Student: An arginine on a helix of the target meets both the heavy and light chains of the starting antibody Fv. The target is a DNA starvation/stationary phase protection protein from an unclassified Bdellovibrio.

Target sequence: MLDPKPTLQRYHENFLGLSSIERIRNADILSNLLSDSYFMLLKTQNCHWNVTGPTFKSLHQLFEEQYKELFKAIDEIAERIRGLGEYTPASFIDFSERSQIKERREHADYMDMLRDLGVSTQIMINRLRDFIRDIDTSEDSVTHDLLVRRLAVHEKNLWMIQSFTS

Starting Fv: VH: EVQLVESGGGLVQPGGSLRLSCAASGFTLTYVLVHWVRQAPGKGLEWVASILPDEGDTYYADSVKGRFTISADTSKNTAYLQMNSLRAEDTAVYYCARSPLTGSRGSLDMYWGQGTLVTVSS VL: DIQMTQSPSSLSASVGDRVTITCRASQSIRKYLAWYQQKPGKAPKLLIYSATTLQSGVPSRFSGSRSGTDFTLTISSLQPEDFATYYCQQYNNGYLTFGQGTKVEIK

Predicted structure:
Amino acid sequence: MLDPKPTLQRYHENFLGLSSIERIRNADILSNLLSDSYFMLLKTQNCHWNVTGPTFKSLHQLFEEQYKELFKAIDEIAERIRGLGEYTPASFIDFSERSQIKERREHADYMDMLRDLGVSTQIMINRLRDFIRDIDTSEDSVTHDLLVRRLAVHEKNLWMIQSFTS
Amino acid sequence: EVQLVESGGGLVQPGGSLRLSCAASGFTLTYVLVHWVRQAPGKGLEWVASILPDEGDTYYADSVKGRFTISADTSKNTAYLQMNSLRAEDTAVYYCARSPLTGSRGSLDMYWGQGTLVTVSS
Amino acid sequence: DIQMTQSPSSLSASVGDRVTITCRASQSIRKYLAWYQQKPGKAPKLLIYSATTLQSGVPSRFSGSRSGTDFTLTISSLQPEDFATYYCQQYNNGYLTFGQGTKVEIK
């Protein structure tokens, strides 16, 4: 009838100095960020592989730098979920079910790539601000710090992307 | 189909005890809080107790603390409310409810059972 | 303890009116707020959870919004079946708190 949650070590109150509710909710927030980050990774790789046009070299390099940074960050996010005592999502179906980042399946010229990636980056920024707001009353300063660091990266990425379309 | 079925209500004298059960089907007691909420005749909703079955954390309203015990048996997919030292003011319809622990896609919705009547009267 | 202050305690409205009910939490409850409708003799019916998410099967005329610790239930065009008592309820921690309720009556 129902698939039981796989058994991790059950932690009573005060694991890591956090309530069980707080710990589990913060891991869920990170699971959403991980899923968005994976979608953003693939979207940025798509742009890296498929870009053409007069700004090819600079865009090819920008997109590579951004997706490599995302790839490294994904591991940090996933490991924090595990450190909070929860399983991390780790399948494309799980990511698709959680992510608000929309895939781009159609071919696009470089300006449309930049506009689409900019929209997706803005979605990530908006979601990160919501996540930070939701965690502000939590004692989990480590997760808070991770969220703030990801926000800073995506705000810089948006500025870089928008500088090609302005 | 998600269901929460309360049972164990009835008539009991003041000072007596009663045990309520809340059998869950259509979902596993994971990533949810399970609650007991009561409503006295003609009154508003009053929270009684909650449990996080995965971790065993329990929470009680001041009005029942020390007299009521909430528990869960995940192998039977059932939560319980042991009510001791019952008083006339404990007379109410008792609802079992779940709330999602997380708000993400795929999380379980808020869901309420149909309730079981507890009457504390001499 | 988290207290939920719900207003108004009652209101009179006509079919087709826009109705707004507010709930203020005494401290942050994040997005963990639910809205319920209850008719006499019936169990409460969930309308909205996570502050803004409409429960499956609930008409789209119901909506929820959040601004910090202020929460609002809006019925965009009141229907005859919407005359009921409405409750907000927080579930941010293991302690639940209900607002005192808002009775919506026909004018």

Tutor: That is Arg25, numbering each chain sequentially rather than by an antibody scheme. Every structure and outcome here is computed, and none is measured.

Student: In heavy-chain D54G/D57L, Asp54 starts with a backbone hydrogen bond to target Arg10, and Asp57 hydrogen-bonds to target Ser20. What happens?

Tutor: Computed binding goes down, and no reliable pose emerges. Leucine's side chain cannot hydrogen-bond to Ser20, which may contribute.

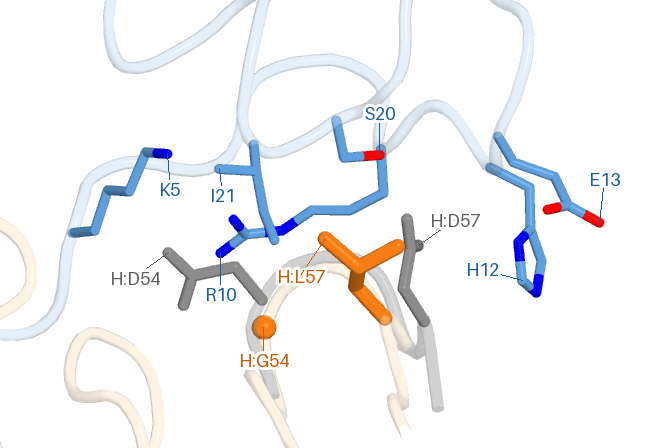
Heavy-chain D54G/D57L on the earlier pose near target Arg10 and Ser20, with old side chains gray, new ones orange and target residues blue. The close-ups each come from a single predicted structure, whose polar contacts are dashed; the discussion ignores those that don't recur across predictions.

Student: What about heavy-chain L33D with light-chain Y32L? Leu33 rests on target Ile21, and Tyr32 on target Arg25.

Tutor: The pair is computed to be strongly unfavorable, with no dependable pose. A charge beside nonpolar Ile21 and the missing aromatic ring are both plausible causes.

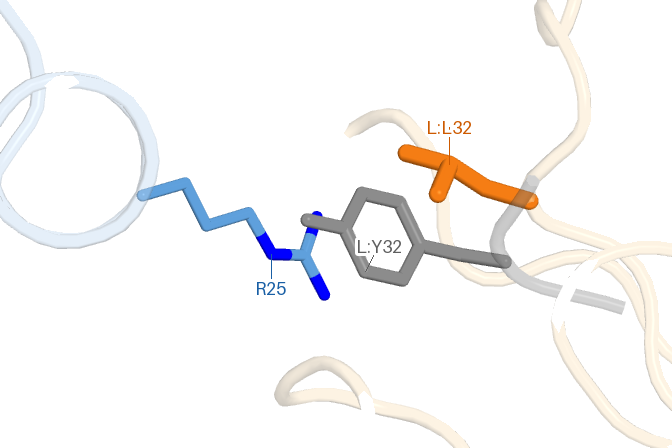
Light-chain Y32L on the earlier pose, beside target Arg25.

Student: Heavy-chain D57L/S104L replaces the partner of target Ser20 again, plus Ser104, which hydrogen-bonds to target Asp28 and Arg98.

Tutor: It is predicted to bind worse, and its placement is uncertain. Neither leucine can reproduce those side-chain hydrogen bonds.

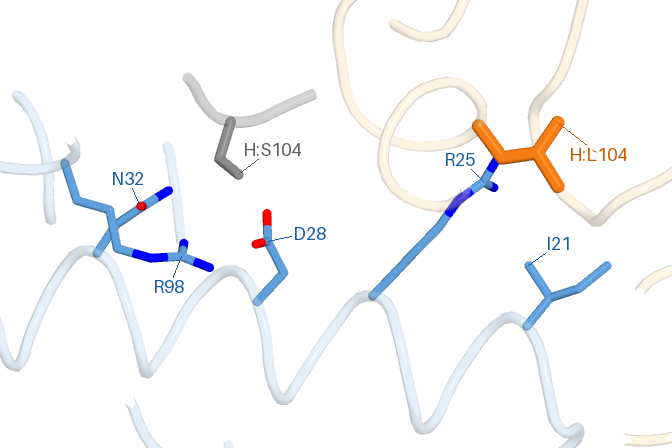
Heavy-chain S104L on the earlier pose, near target Asp28 and Arg98.

Student: And heavy-chain D54W with light-chain R30H? Asp54 bonds to target Arg10, while Arg30 lies against target Asp134 and bonds to its backbone.

Tutor: Far inferior by the score, with no trustworthy pose. Tryptophan may be too bulky, or histidine too short.

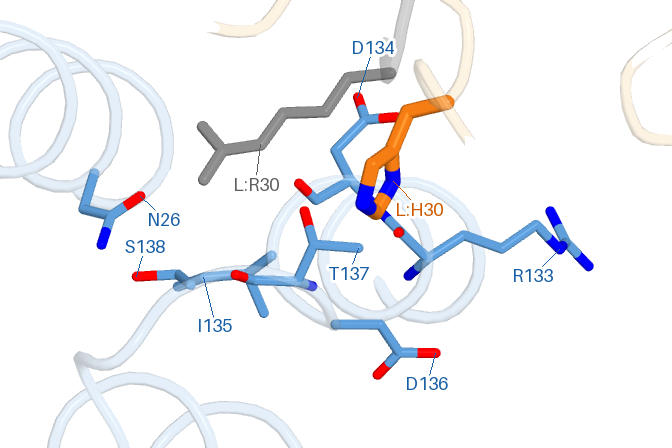
Light-chain R30H on the earlier pose, near target Asp134.

Student: In heavy-chain Y31R/S107T, Tyr31 leans on target Lys5, and Ser107 has no stable contact.

Tutor: Computed binding goes up, and this becomes the baseline. The pose shifts, and heavy-chain Ser104 loses both hydrogen bonds. Arg31 packs against target Ile24 and forms a salt bridge with Glu86, perhaps outweighing repulsion from nearby Arg23. Thr107 stays out of contact, though the substitutions are not separated.

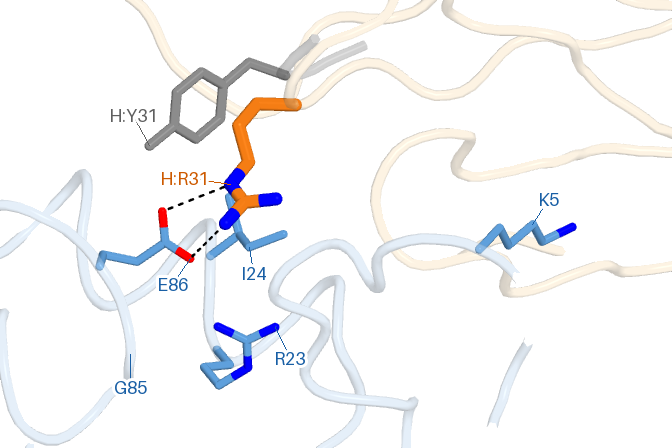
Heavy-chain Y31R with target Arg23, Ile24 and Glu86.

Student: How does heavy-chain R105K with light-chain K31R compare? Arg105 now grazes target Glu97, and Lys31 sits against target Asp134.

Tutor: It is about level by the score, so the baseline stays. Lys105 brushes target Arg127, and light-chain Arg31 brushes Asp134. Both swaps keep their charge, which may explain the tolerance.

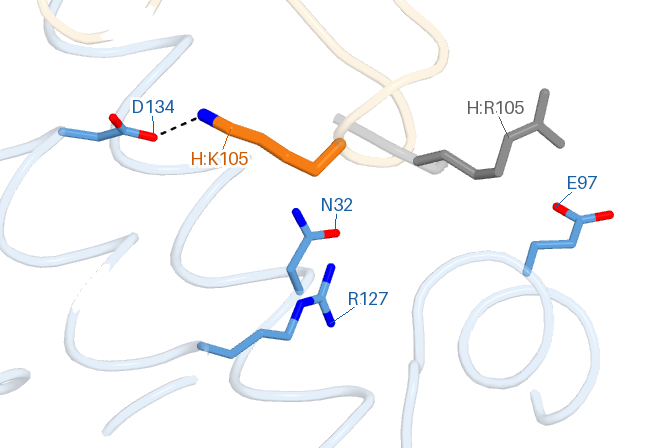
Heavy-chain R105K near target Glu97 and Arg127.

Student: Heavy-chain Y59E/L101G changes Tyr59, which contacts target Ile21, and Leu101, which covers Ile21 and Ile24.

Tutor: That design is predicted to bind much worse and finds no convincing pose. Both substitutions remove hydrophobic surface, probably leaving the isoleucines poorly covered.

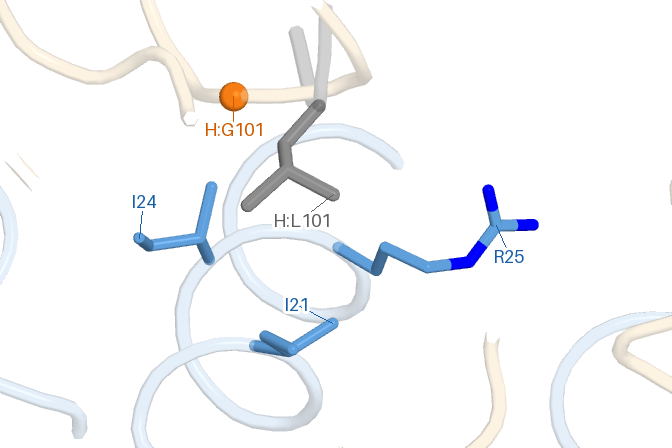
Heavy-chain L101G with target Ile21, Ile24 and Arg25.

Student: Take heavy-chain R31H/G103R. Arg31 meets target Ile24 and Glu86, while Gly103 just reaches target Asp28 and Arg98.

Tutor: Computed binding is essentially unchanged, and the baseline stands. His31 keeps Ile24 and hydrogen-bonds to Glu86, and Arg103 makes a backbone bond to Asp28. Heavy-chain Glu55 and Tyr59 lose packing, so gains and losses may cancel.

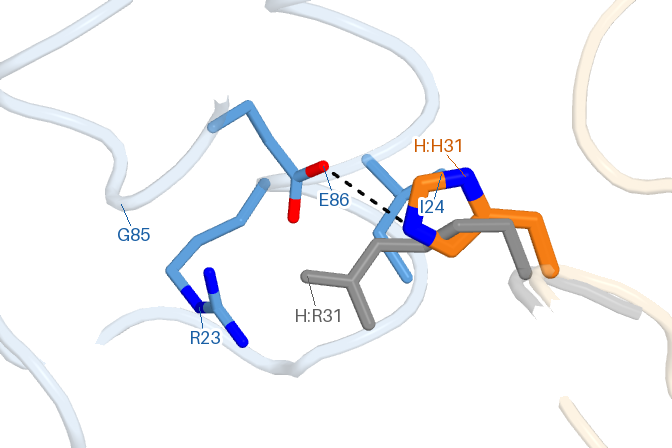
Heavy-chain R31H with target Ile24 and Glu86.

Student: Would heavy-chain L101Y/G103S differ? Leu101 covers the two target isoleucines, and Gly103 skims target Asp28 and Arg98.

Tutor: Computed binding goes down sharply, and the pose is unresolved. Tyrosine's broad ring may not fit where leucine does, though serine could contribute.

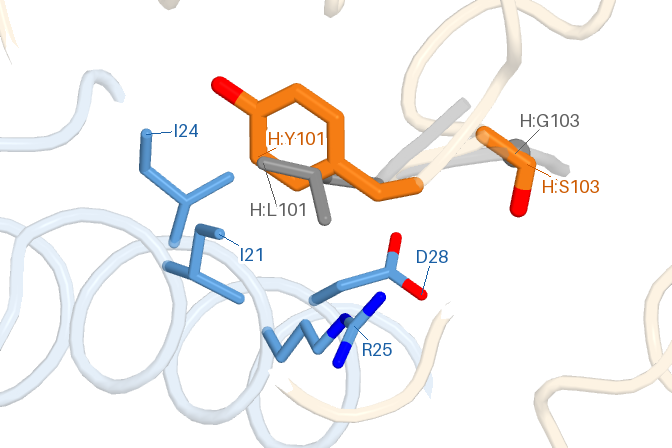
Heavy-chain L101Y/G103S near target Ile21, Ile24 and Asp28.

Student: In heavy-chain S99E/T107S, neither old residue touches the target consistently.

Tutor: This is far superior by the score and becomes the baseline. Glu99 forms a salt bridge with target Arg25, and heavy-chain Arg105 gains one with target Asp94. Position 107 is serine again, still without contact. Pairing Arg25's charge is the likeliest cause, although Glu99 never appears as a lone substitution.

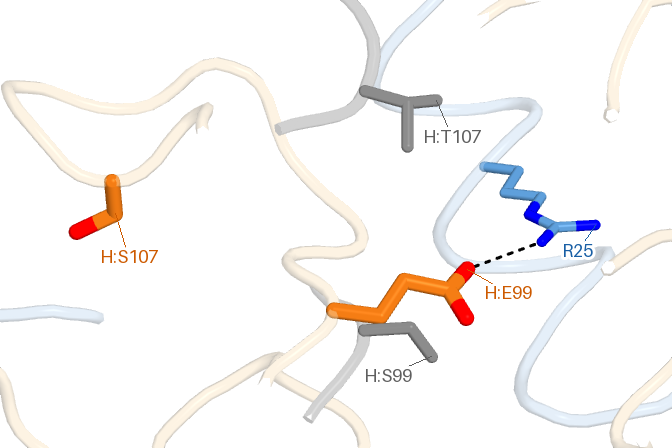
Heavy-chain S99E/T107S with target Arg25.

Student: Then heavy-chain T30I/L101M? Thr30 has no lasting contact, and Leu101 now packs against target Ile21, Ile24 and Arg25.

Tutor: The result is computed to be very unfavorable. Neither new residue holds a contact, and the bridge to target Asp94 disappears. Methionine is hydrophobic too, so leucine's branched shape may matter.

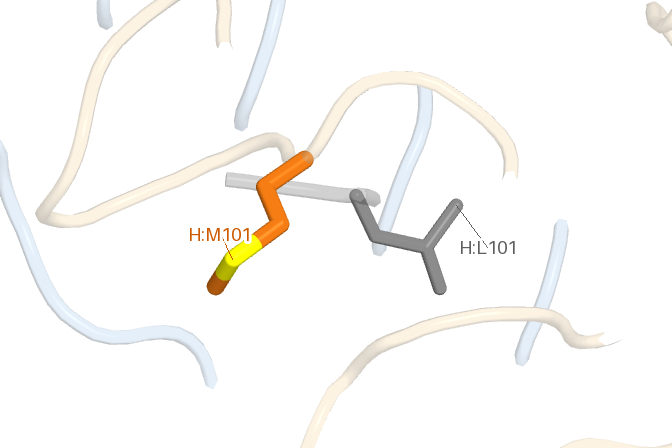
Heavy-chain L101M, with the old binder laid onto the new pose.

Student: Heavy-chain D57N/L101Y alters the aspartate bonded to target Ser20 and that same leucine.

Tutor: Computed binding goes down steeply. In a shifted pose, Asn57 hardly reaches Ser20, and Tyr101 hydrogen-bonds to target Glu86 instead of covering the isoleucines. That bond seems a poor exchange for the packing.

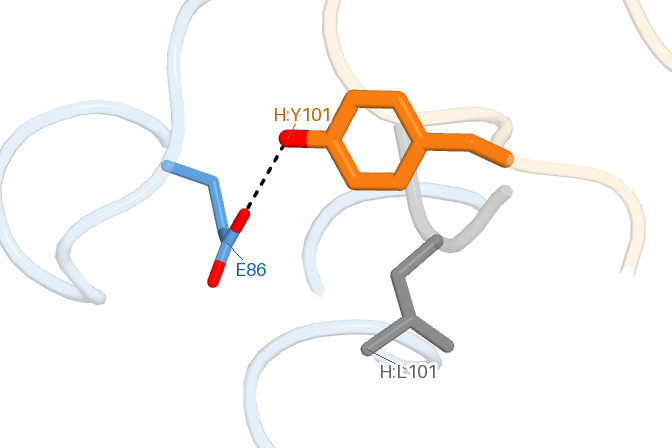
Heavy-chain L101Y and target Glu86, with the old binder laid onto the new pose.

Student: What of heavy-chain L52V/L101D? Leu52 lightly touches target Ser20 and Ile24, and Leu101 has its three packing partners.

Tutor: It is predicted to bind far worse. The pose moves, Val52 skims target Ser20 and Ile21, and Asp101 holds no contact. A short carboxylate probably suits the nonpolar patch poorly.

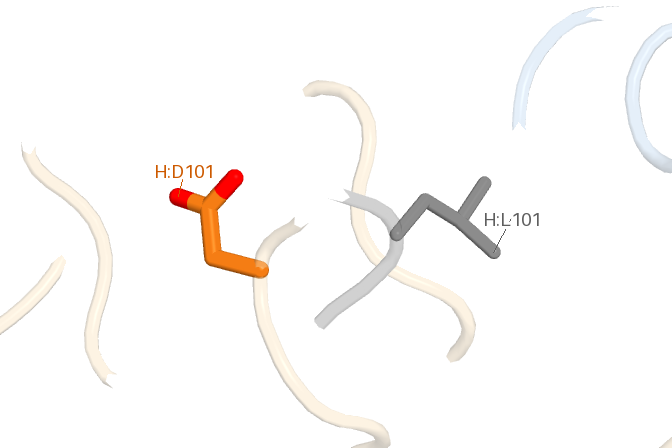
Heavy-chain L101D, with the old binder laid onto the new pose.

Student: Heavy-chain L33I/L101K changes two leucines that both rest on target Ile21.

Tutor: By the score it is markedly inferior. The binder shifts, Ile33 only grazes target Ile21 and Arg25, and Lys101 keeps just Ile24. Heavy-chain Glu55 also loses its bridge to target Arg23. Lysine's carbon chain appears to replace only part of leucine's packing.

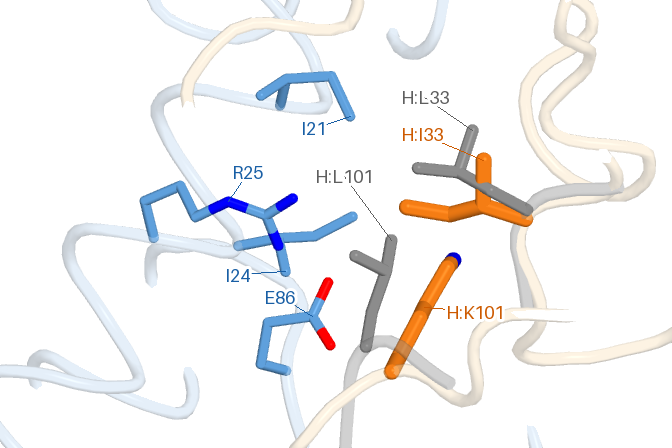
Heavy-chain L33I/L101K near target Ile21, Ile24 and Arg25, with the old binder laid onto the new pose.

Student: Consider heavy-chain G103L with light-chain Y32Q. Gly103 now makes a backbone bond to target Asp28, and Tyr32 lies against target Arg25.

Tutor: Computed binding goes down a long way. Leu103 keeps the bond and adds packing on target Arg98, and Gln32 still meets Arg25, so these contacts alone do not explain it. Bridges to target Asp94 and Glu22 vanish, and glutamine lacks a ring to lay against arginine.

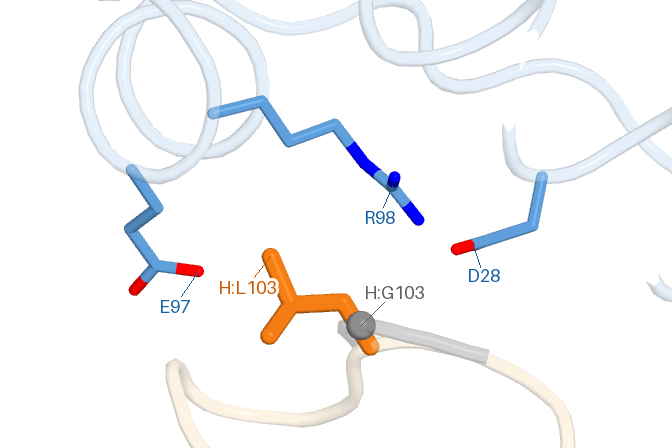
Heavy-chain G103L with target Asp28 and Arg98.

Student: And heavy-chain S104Y with light-chain Y32G? Ser104 grazes target Arg98, and Tyr32 flanks target Arg25.

Tutor: This pair is predicted to bind much worse. The pose shifts, with Tyr104 bonding to target Asp28 and Asp130 and packing against Phe131 and Asp134. Gly32 leaves Arg25, and bridges to target Arg23 and Asp94 break, apparently outweighing the new contacts.

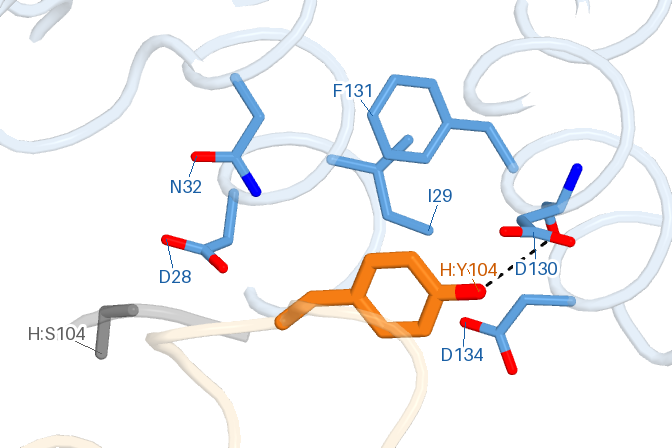
Heavy-chain S104Y near target Asp28, Phe131 and Asp134, with the old binder laid onto the new pose.

Student: In heavy-chain L33P/R105K, Leu33 contacts target Ile21, and Arg105 bridges to target Asp94.

Tutor: It is computed to be highly unfavorable, with no credible pose. Proline may distort the loop. R105K was tolerated earlier, but before the Asp94 bridge existed, so it could share the cost.

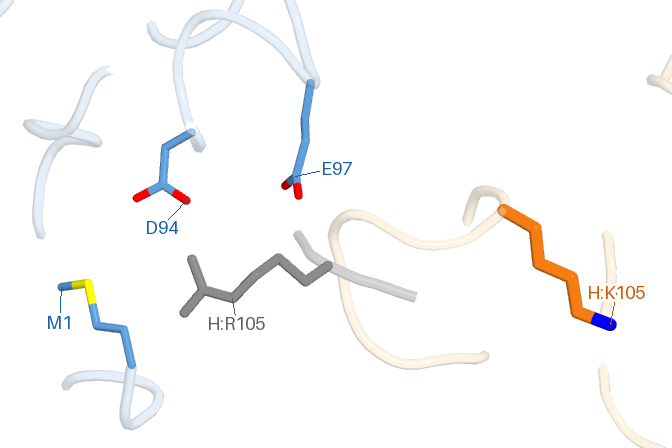
Heavy-chain R105K on the earlier pose, near target Asp94 and Glu97.

Student: Which design is best overall?

Tutor: The one carrying heavy-chain Y31R/S99E, which is predicted to bind far better than the start, with a confidently modelled interface.

Its sequence: VH: EVQLVESGGGLVQPGGSLRLSCAASGFTLTRVLVHWVRQAPGKGLEWVASILPDEGDTYYADSVKGRFTISADTSKNTAYLQMNSLRAEDTAVYYCAREPLTGSRGSLDMYWGQGTLVTVSS VL: DIQMTQSPSSLSASVGDRVTITCRASQSIRKYLAWYQQKPGKAPKLLIYSATTLQSGVPSRFSGSRSGTDFTLTISSLQPEDFATYYCQQYNNGYLTFGQGTKVEIK

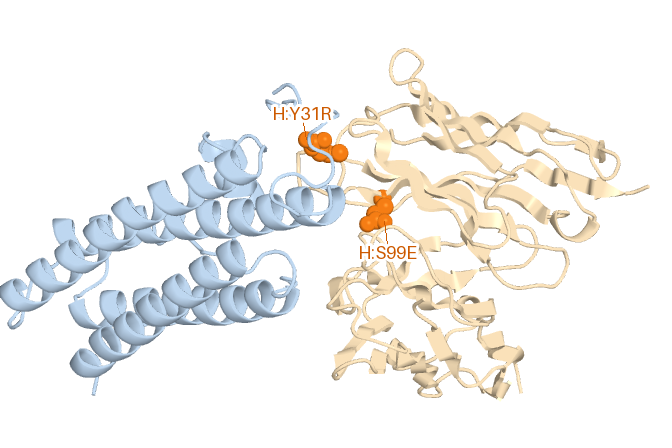
The final complex, target pale blue and binder pale orange, with side chains that differ from the start as orange spheres.

Student: So what does this target want?

Tutor: The predictions favor surrounding target Arg25 with an acid at heavy-chain 99, tyrosine at light-chain 32, and backbone hydrogen bonds from light-chain Tyr91 and Asn92. Target Ile21 and Ile24 suit close hydrophobic packing, centered on heavy-chain Leu101, with Leu33 and Tyr59 helping on Ile21.

Around that core, they favor heavy-chain arginine or perhaps histidine at 31 for target Glu86, Glu55 for target Arg23, Asp57 for target Ser20 and Arg105 for target Asp94. Basic light-chain residues at 30 and 31 face target Glu22 and Asp134.

Avoid replacing heavy-chain Leu101 or Leu33, removing the ring of light-chain Tyr32, or trading core packing for peripheral contacts. Every design that does so has far lower computed binding, though the substitutions come in pairs, so each one's share is an inference.